# A nanobody against Immunity protein 35

The target is Immunity protein 35 from Pseudonocardiaceae, possibly a single domain of it: MEVTRADAVERARTALQDHYGKDLHDDELGTVVVQEELVEEYPAAWLVPFASEHFIRTGDLNYALVPSVLLVPKDGSPAHYPPSAIPVVEYLENVASGRTQWLG

The starting nanobody, numbered sequentially along its chain: EVQLQASGGGLVQAGGSLRLSCAASGRTFSRYDMAWFRQAPGKEREFVTAINWSGTPISYTDSVKGRFTISRDNAKNTVYLEMNSLKPEDTAVYYCATAQFLTRGGRPYGIASLYWGQGTQVTVSS

Backbone model:
Amino acid sequence: MEVTRADAVERARTALQDHYGKDLHDDELGTVVVQEELVEEYPAAWLVPFASEHFIRTGDLNYALVPSVLLVPKDGSPAHYPPSAIPVVEYLENVASGRTQWLG
Amino acid sequence: EVQLQASGGGLVQAGGSLRLSCAASGRTFSRYDMAWFRQAPGKEREFVTAINWSGTPISYTDSVKGRFTISRDNAKNTVYLEMNSLKPEDTAVYYCATAQFLTRGGRPYGIASLYWGQGTQVTVSS
């Protein structure tokens, strides 16, 4: 069974807890939330954005998290941040075509 | 390692203008969005403006809207910041960065990656 949209959101929250703690808190930027309405589906993975609550309310890029997206593979491989060396869509296309493995 | 160097800074009187440029080496410039950040003495680095890979500006921080213009020349691997009507509050070290912005309907909702290099000093005297 492939990872669904709802599963991807929950896996992303769990992965964020590993980074931000169980409270999903960044000391400088405040509470971190998954932006469920902005989740995107790709052939091999879900792209799951997240942001600080302050950024969501204001749109002020000074409160943007970097990175602010997790990739959640549909095959059940671990959620991970996109590699910085290539554009995210190109990375996802390479995995879907078999040209590369997940790097996370 | 990618190398990003901002240049074109200097001392200018309030109301004056400067044009900053940022040349990239060691990477495929046209695959990335680009951004300008600045850091004033005693303050955190702050976002100024960004432009997508195809040359459309993404955003300007409110304090620079109407005064600053970002542009890029992909053939020269260079991004520019035209700064007009400069104020003492614009005094800072200015940094350029490569970025991957997440956008919907032209609006940024996140940053997938960000990398910046050396900056250039801008000083605006009153």

Nothing here was made or tested, and all structures and binding effects are predictions.

## CDR3 and the target's Leu38

The first mutant has threonine in place of Tyr109 and valine in place of Ile111, both in CDR3. Tyr109 lies against the target's Leu38 and Pro49 and hydrogen-bonds to Gln35 and Glu40, while Ile111 covers target Leu61, Ala64 and Val66. The result is a poorer predicted binder. Thr109 keeps only Leu38, and Val111 keeps Val66 and its backbone bonds to target Ser68. Binder Leu102 picks up target Pro49, but the smaller side chains probably leave too much hydrophobic surface uncovered.

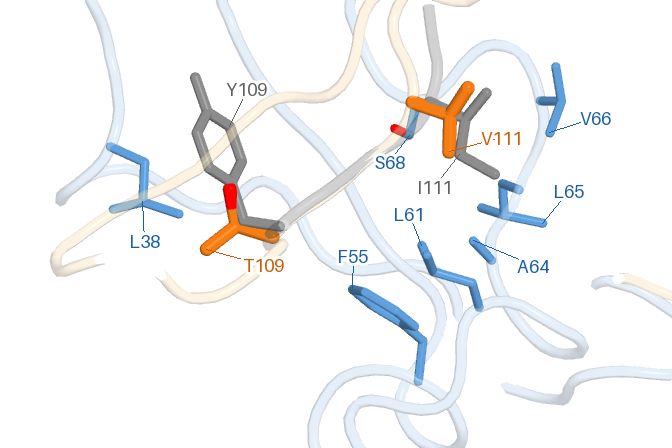
Thr109 and Val111 near target Leu38, Leu61 and Val66, with old side chains gray, new ones orange and the target blue. Dashes in these pictures mark polar contacts in a single prediction; a bond that most other predictions lack is treated as absent in the text.

Next come leucine in place of Tyr109 and histidine in place of Arg104, a CDR3 residue that touches the target's Leu38 and bonds to the Glu37 backbone. This pair is computed to be strongly unfavorable. His104 finds no lasting contact and Leu109 holds only Leu38, so both seem to lack the necessary reach.

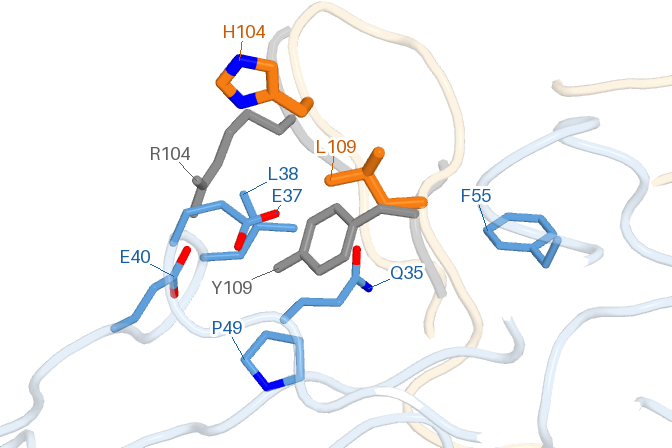
His104 and Leu109 near target Gln35, Glu37, Leu38 and Glu40.

## Around the target's Pro87

Lysine goes in place of Arg31 in CDR1, and glutamate in place of Gln100 in CDR3. Both old residues rest on the target's Pro87; Arg31 also pairs with Glu90, and Gln100 bonds to the backbone of Ile86 and Val88. This mutant is a better predicted binder and becomes the running best. Lys31 keeps the salt bridge, and Glu100 keeps Pro87 and the Val88 bond. A carboxylate may be a better partner for that backbone NH, though neither swap is isolated.

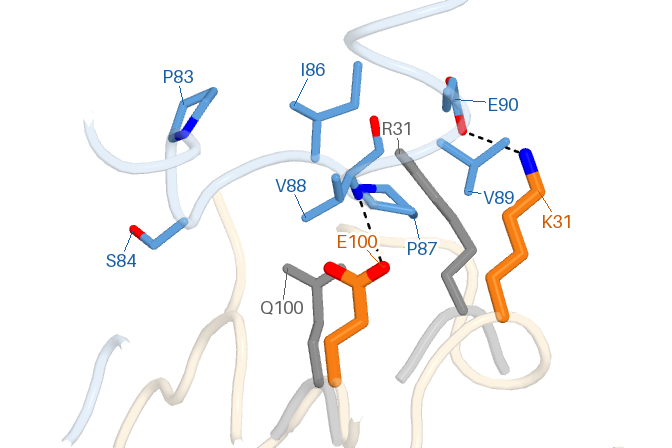
Lys31 and Glu100 near target Pro87, Val88 and Glu90.

Valine in place of the new Glu100 comes with isoleucine in place of Arg27, a CDR1 residue lying on target Ala85. The mutant is expected to be a much weaker binder. Ile27 loses contact, and binder Tyr109 loses its bond to target Gln35. Val100 still touches Pro87 but has no polar tip for the Val88 backbone, a likely part of the cost.

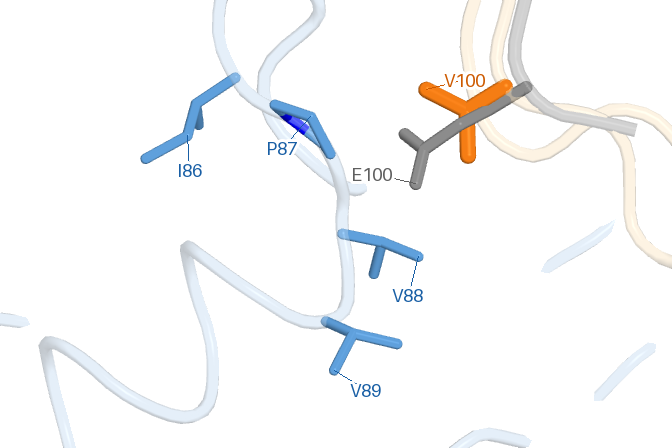
Val100 beside target Pro87 and Val88.

Isoleucine in place of Arg27 returns, now with alanine in place of Leu114, which meets target Val66 from CDR3. A far poorer predicted binder results. Ile27 again has no steady partner, Ala114 only grazes Val66 and Ser84, and binder Ile111 slips off target Ala64. Binder Tyr32 and Phe47 gain contacts, apparently too little to offset the thinner packing.

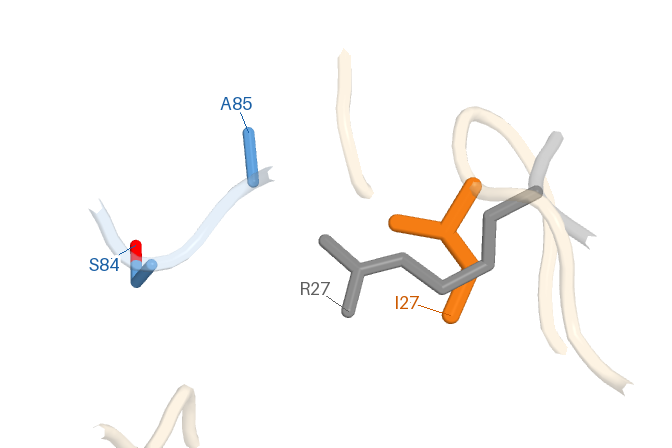
Ile27 near target Ser84 and Ala85.

Another mutant carries tryptophan in place of Tyr32, which sits in CDR1 against target Pro87, and threonine in place of Gly110, which brushes target Phe55 and Ser68. These swaps are computed to be very unfavorable. The nanobody no longer settles into a reliable pose, so crowding from the added bulk is only a guess.

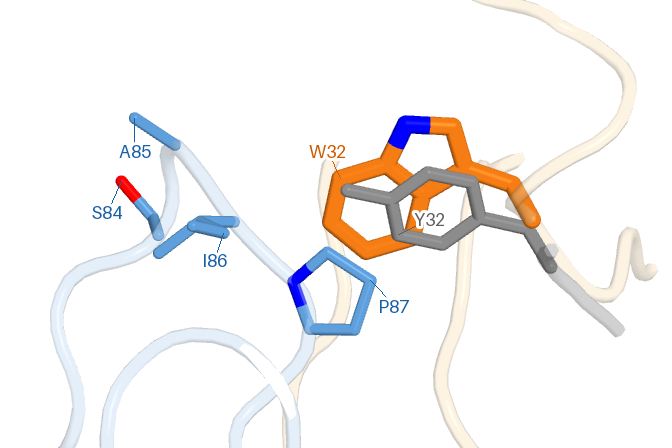
Trp32 with target Ser84 through Pro87.

Methionine in place of Tyr32 is then paired with leucine in place of Tyr109, changing the rings on target Pro87 and on Leu38 and Pro49. Here too, expect a much weaker binder. Met32 retains Pro87, but Leu109 gives up Pro49 and Gln35, and binder Arg104 comes off Leu38. The repeated loss of contacts makes Leu109 the likelier culprit.

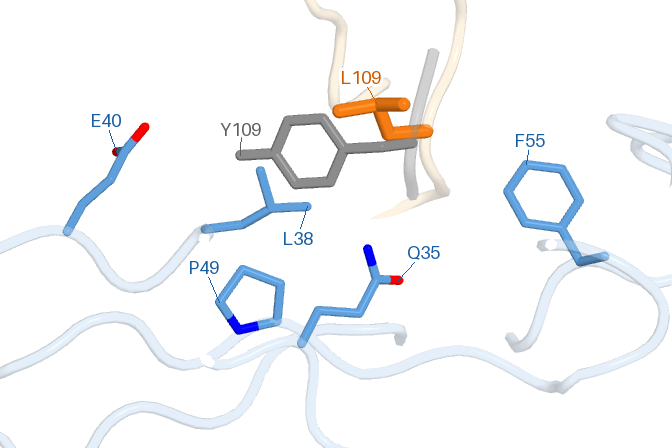
Leu109 near target Gln35, Leu38 and Pro49.

## The surface from Leu61 to Val69, and Ser84

With lysine in place of Arg27 and glutamate in place of Leu114, the binder's contacts to target Ala85 and Val66 both change. The mutant is a far poorer predicted binder. Its placement is uncertain, but burying a charge against Val66 would plausibly be costly.

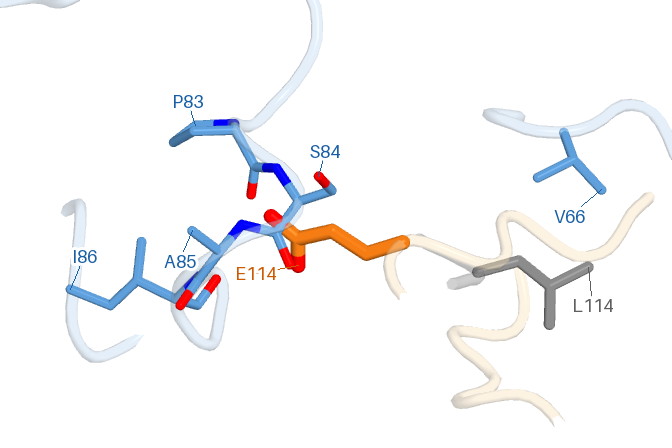
Glu114 near target Val66 and Ser84, with the mutant laid onto the earlier design's pose.

Isoleucine goes in place of Ser59, which skims target Leu61 from CDR2, and histidine in place of Ser113, which meets target Ser84 from CDR3. The pair is computed to be favorable and joins the running best. Both keep the same partners, and binder Arg104 gains a bond to the target's Leu38 backbone. Larger side chains may fill the rim better, but the contacts say little about which matters.

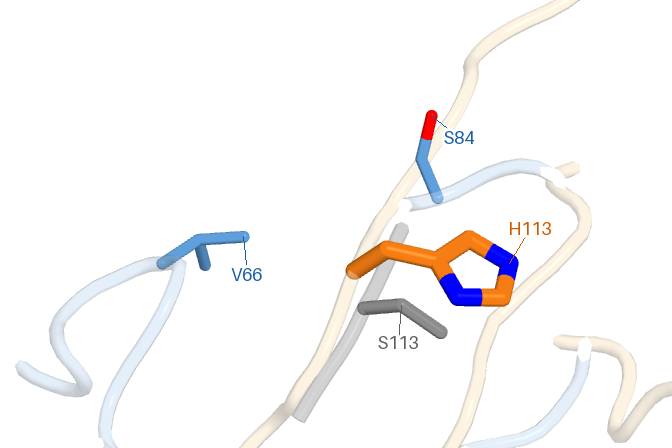
His113 beside target Val66 and Ser84.

Valine in place of Leu102, the CDR3 residue on target Val69, accompanies tyrosine in place of Ile111 on the Leu61, Ala64 and Val66 patch. This is expected to be a weaker binder. Both newcomers keep those partners, yet binder Tyr32 and Tyr109 lose their bonds to target Ala85 and Gln35. Perhaps the altered shapes shift the loops slightly.

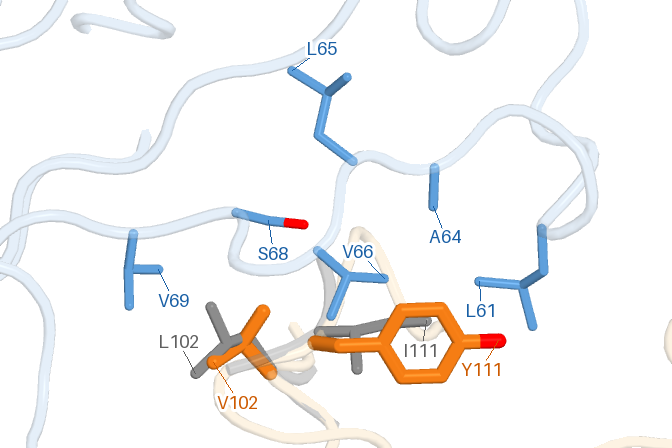
Val102 and Tyr111 near target Leu61, Val66 and Val69.

## The Ala85 to Val88 stretch and its partners

Phenylalanine in place of Tyr32 comes with tryptophan in place of Arg104. Tyr32 currently touches target Pro87 and bonds to the Ala85 backbone; Arg104 holds target Leu38 and forms a salt bridge with Glu40. Predicted binding is essentially unchanged, and neither swap is kept. Phe32 trades its hydrogen bond for packing on Ile86, while Trp104 hardly reaches Leu38. A gain and a loss may be cancelling.

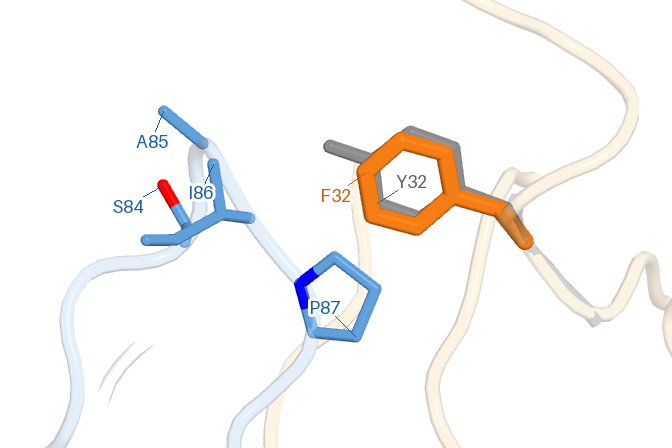
Phe32 near target Ala85, Ile86 and Pro87.

The same phenylalanine in place of Tyr32 is next combined with arginine in place of Trp53, a CDR2 residue without a steady target contact. Out comes a better predicted binder, the new running best. Phe32 again lies on target Ile86 and Pro87, and Arg53 just reaches Pro87. The nonpolar ring may suit this spot, or the added positive charge may suit an acidic target; the two cannot be separated.

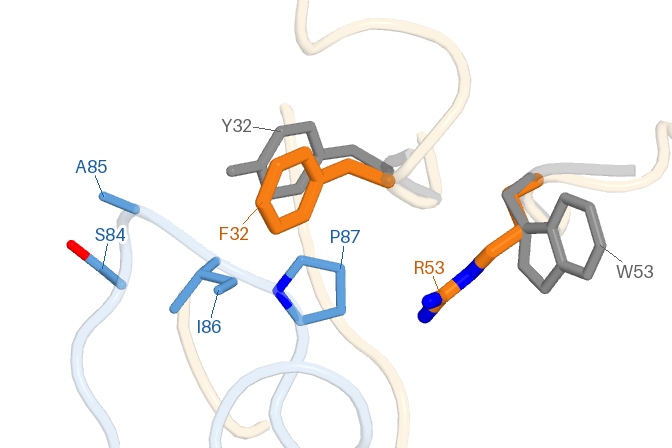
Phe32 and Arg53 near target Ile86 and Pro87.

Arginine in place of Glu100, which now rests on target Pro87 and Val88, is tried with leucine in place of Ile111 on the Val66 patch. The combination is computed to be highly unfavorable. No dependable pose emerges, though arginine, a hydrogen-bond donor, would be a poor match for the Val88 backbone NH.

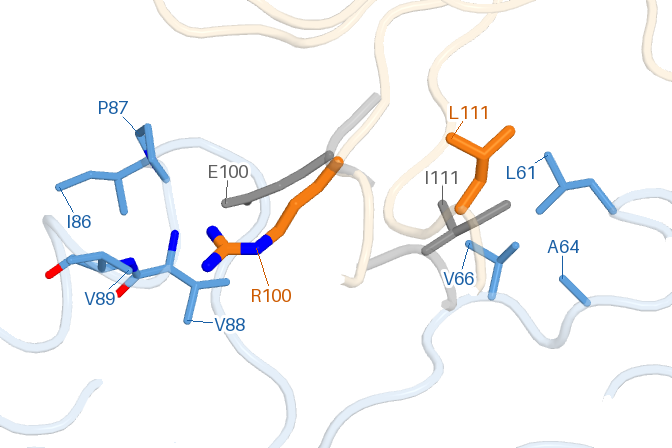
Arg100 and Leu111 near target Val66, Pro87 and Val88, with the mutant laid onto the earlier design's pose.

Isoleucine in place of Glu100, at target Pro87 and Val88, comes with proline in place of His113, at target Ser84. This mutant is expected to be a much weaker binder. The pose is again unresolved. Isoleucine cannot supply the Val88 bond, and proline may distort CDR3.

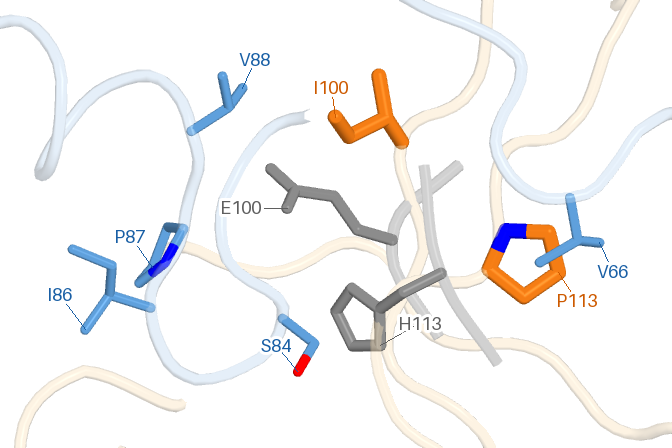
Ile100 and Pro113 near target Ser84, Pro87 and Val88.

## CDR3 over Pro49 and Leu61

Asparagine goes in place of Tyr109, still on target Gln35, Leu38 and Pro49, and tryptophan in place of Tyr115, which has no regular target partner. Together they give a poorer predicted binder. Trp115 stays out of contact, and Asn109 merely brushes Gln35, Leu38 and Phe55. Like threonine and leucine, it seems unable to cover what the ring covers.

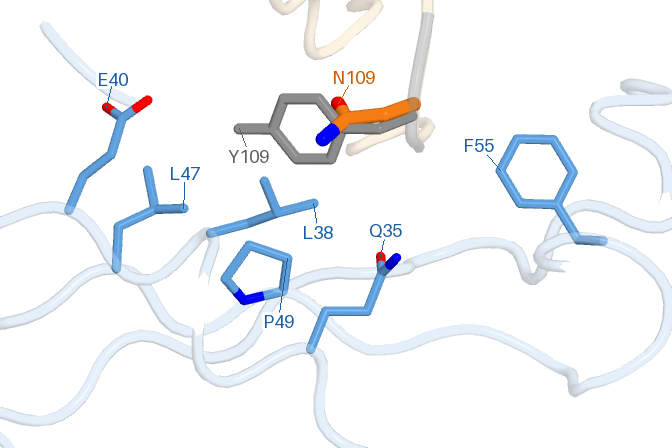
Asn109 near target Gln35, Leu38, Pro49 and Phe55.

Tryptophan in place of Pro108 and valine in place of Ile111 alter two residues that touch target Leu61. The swaps are computed to be unfavorable. Trp108 adds target Phe55 and binder Arg27 gains a bond to target Ser84, but Val111 again drops Leu61 and Ala64, and binder Leu114 leaves Val66. The extra contacts apparently cannot replace that hydrophobic core.

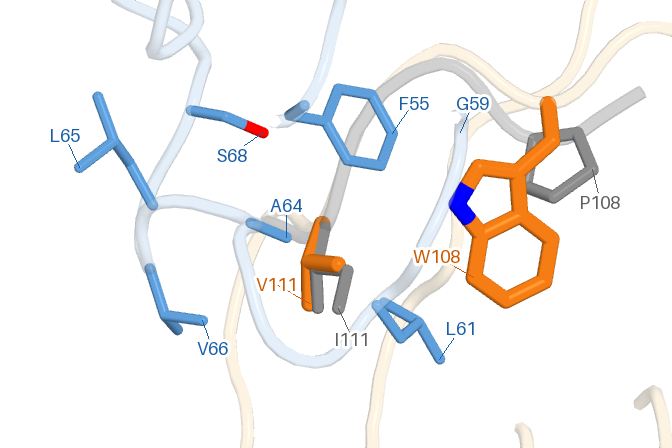
Trp108 and Val111 near target Phe55, Leu61 and Val66.

Tyrosine in place of Phe101, another CDR3 residue on target Leu61, is paired with methionine in place of Ile111. A weaker binder is expected. Tyr101 keeps Leu61, whereas Met111 loses Leu61 and Ala64, suggesting that isoleucine's particular shape matters beyond its hydrophobicity.

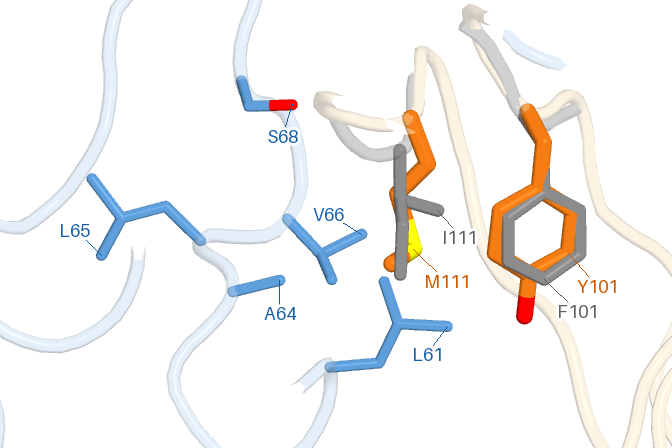
Tyr101 and Met111 near target Leu61, Ala64 and Val66.

Phenylalanine in place of Thr28, a CDR1 residue with no stable target contact, comes with methionine in place of Pro108, on target Leu61. This mutant is a poorer predicted binder. The contacts are unchanged and offer no explanation, though proline's rigidity may help shape the loop.

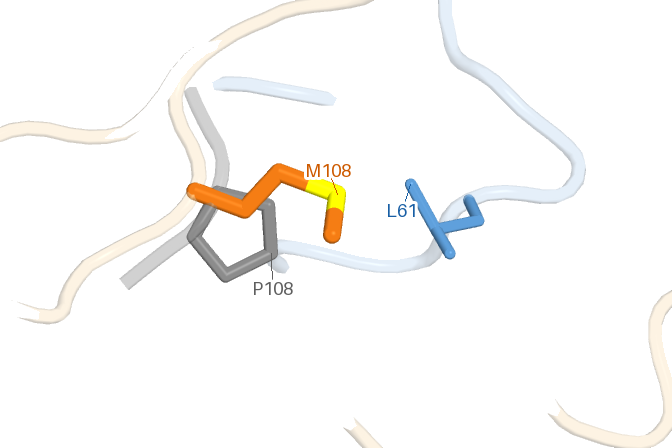
Met108 beside target Leu61.

## What the target wants

The overall best carries Lys31, Phe32, Arg53, Ile59, Glu100 and His113, and is a far better predicted binder than the start, with a confidently modelled interface: EVQLQASGGGLVQAGGSLRLSCAASGRTFSKFDMAWFRQAPGKEREFVTAINRSGTPIIYTDSVKGRFTISRDNAKNTVYLEMNSLKPEDTAVYYCATAEFLTRGGRPYGIAHLYWGQGTQVTVSS

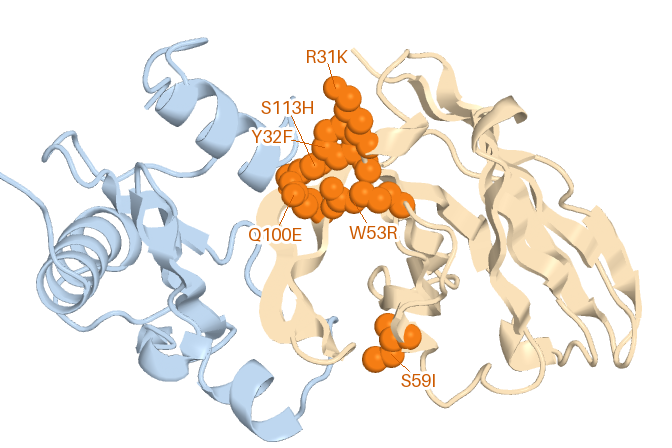
The final complex, with the target pale blue, the binder pale orange and side chains that differ from the start as orange spheres.

The predictions favor hydrophobic cover for the target's Leu61 to Val69 surface. Binder Ile111 is central, with its backbone bonded to target Ser68. Around it, binder Phe47, Phe101 and Pro108 meet Leu61, Leu114 meets Val66, and Leu102 meets Val69.

On one flank, they favor binder Tyr109 across target Leu38 and Pro49, with Arg104 reaching target Glu40, although tryptophan at 104 is tolerated alongside Phe32. On the other, they favor a phenyl ring at binder position 32 against target Ile86 and Pro87, a hydrogen-bond acceptor at 100 for the Val88 backbone, and a positive charge at 31 for Glu90.

They disfavor smaller residues at binder position 109, hydrophobic or positive ones at 100, alanine or glutamate at 114, and the replacements tried for Ile111, Pro108 and Arg27. Since every mutant carries two swaps, these single-position preferences remain inferences.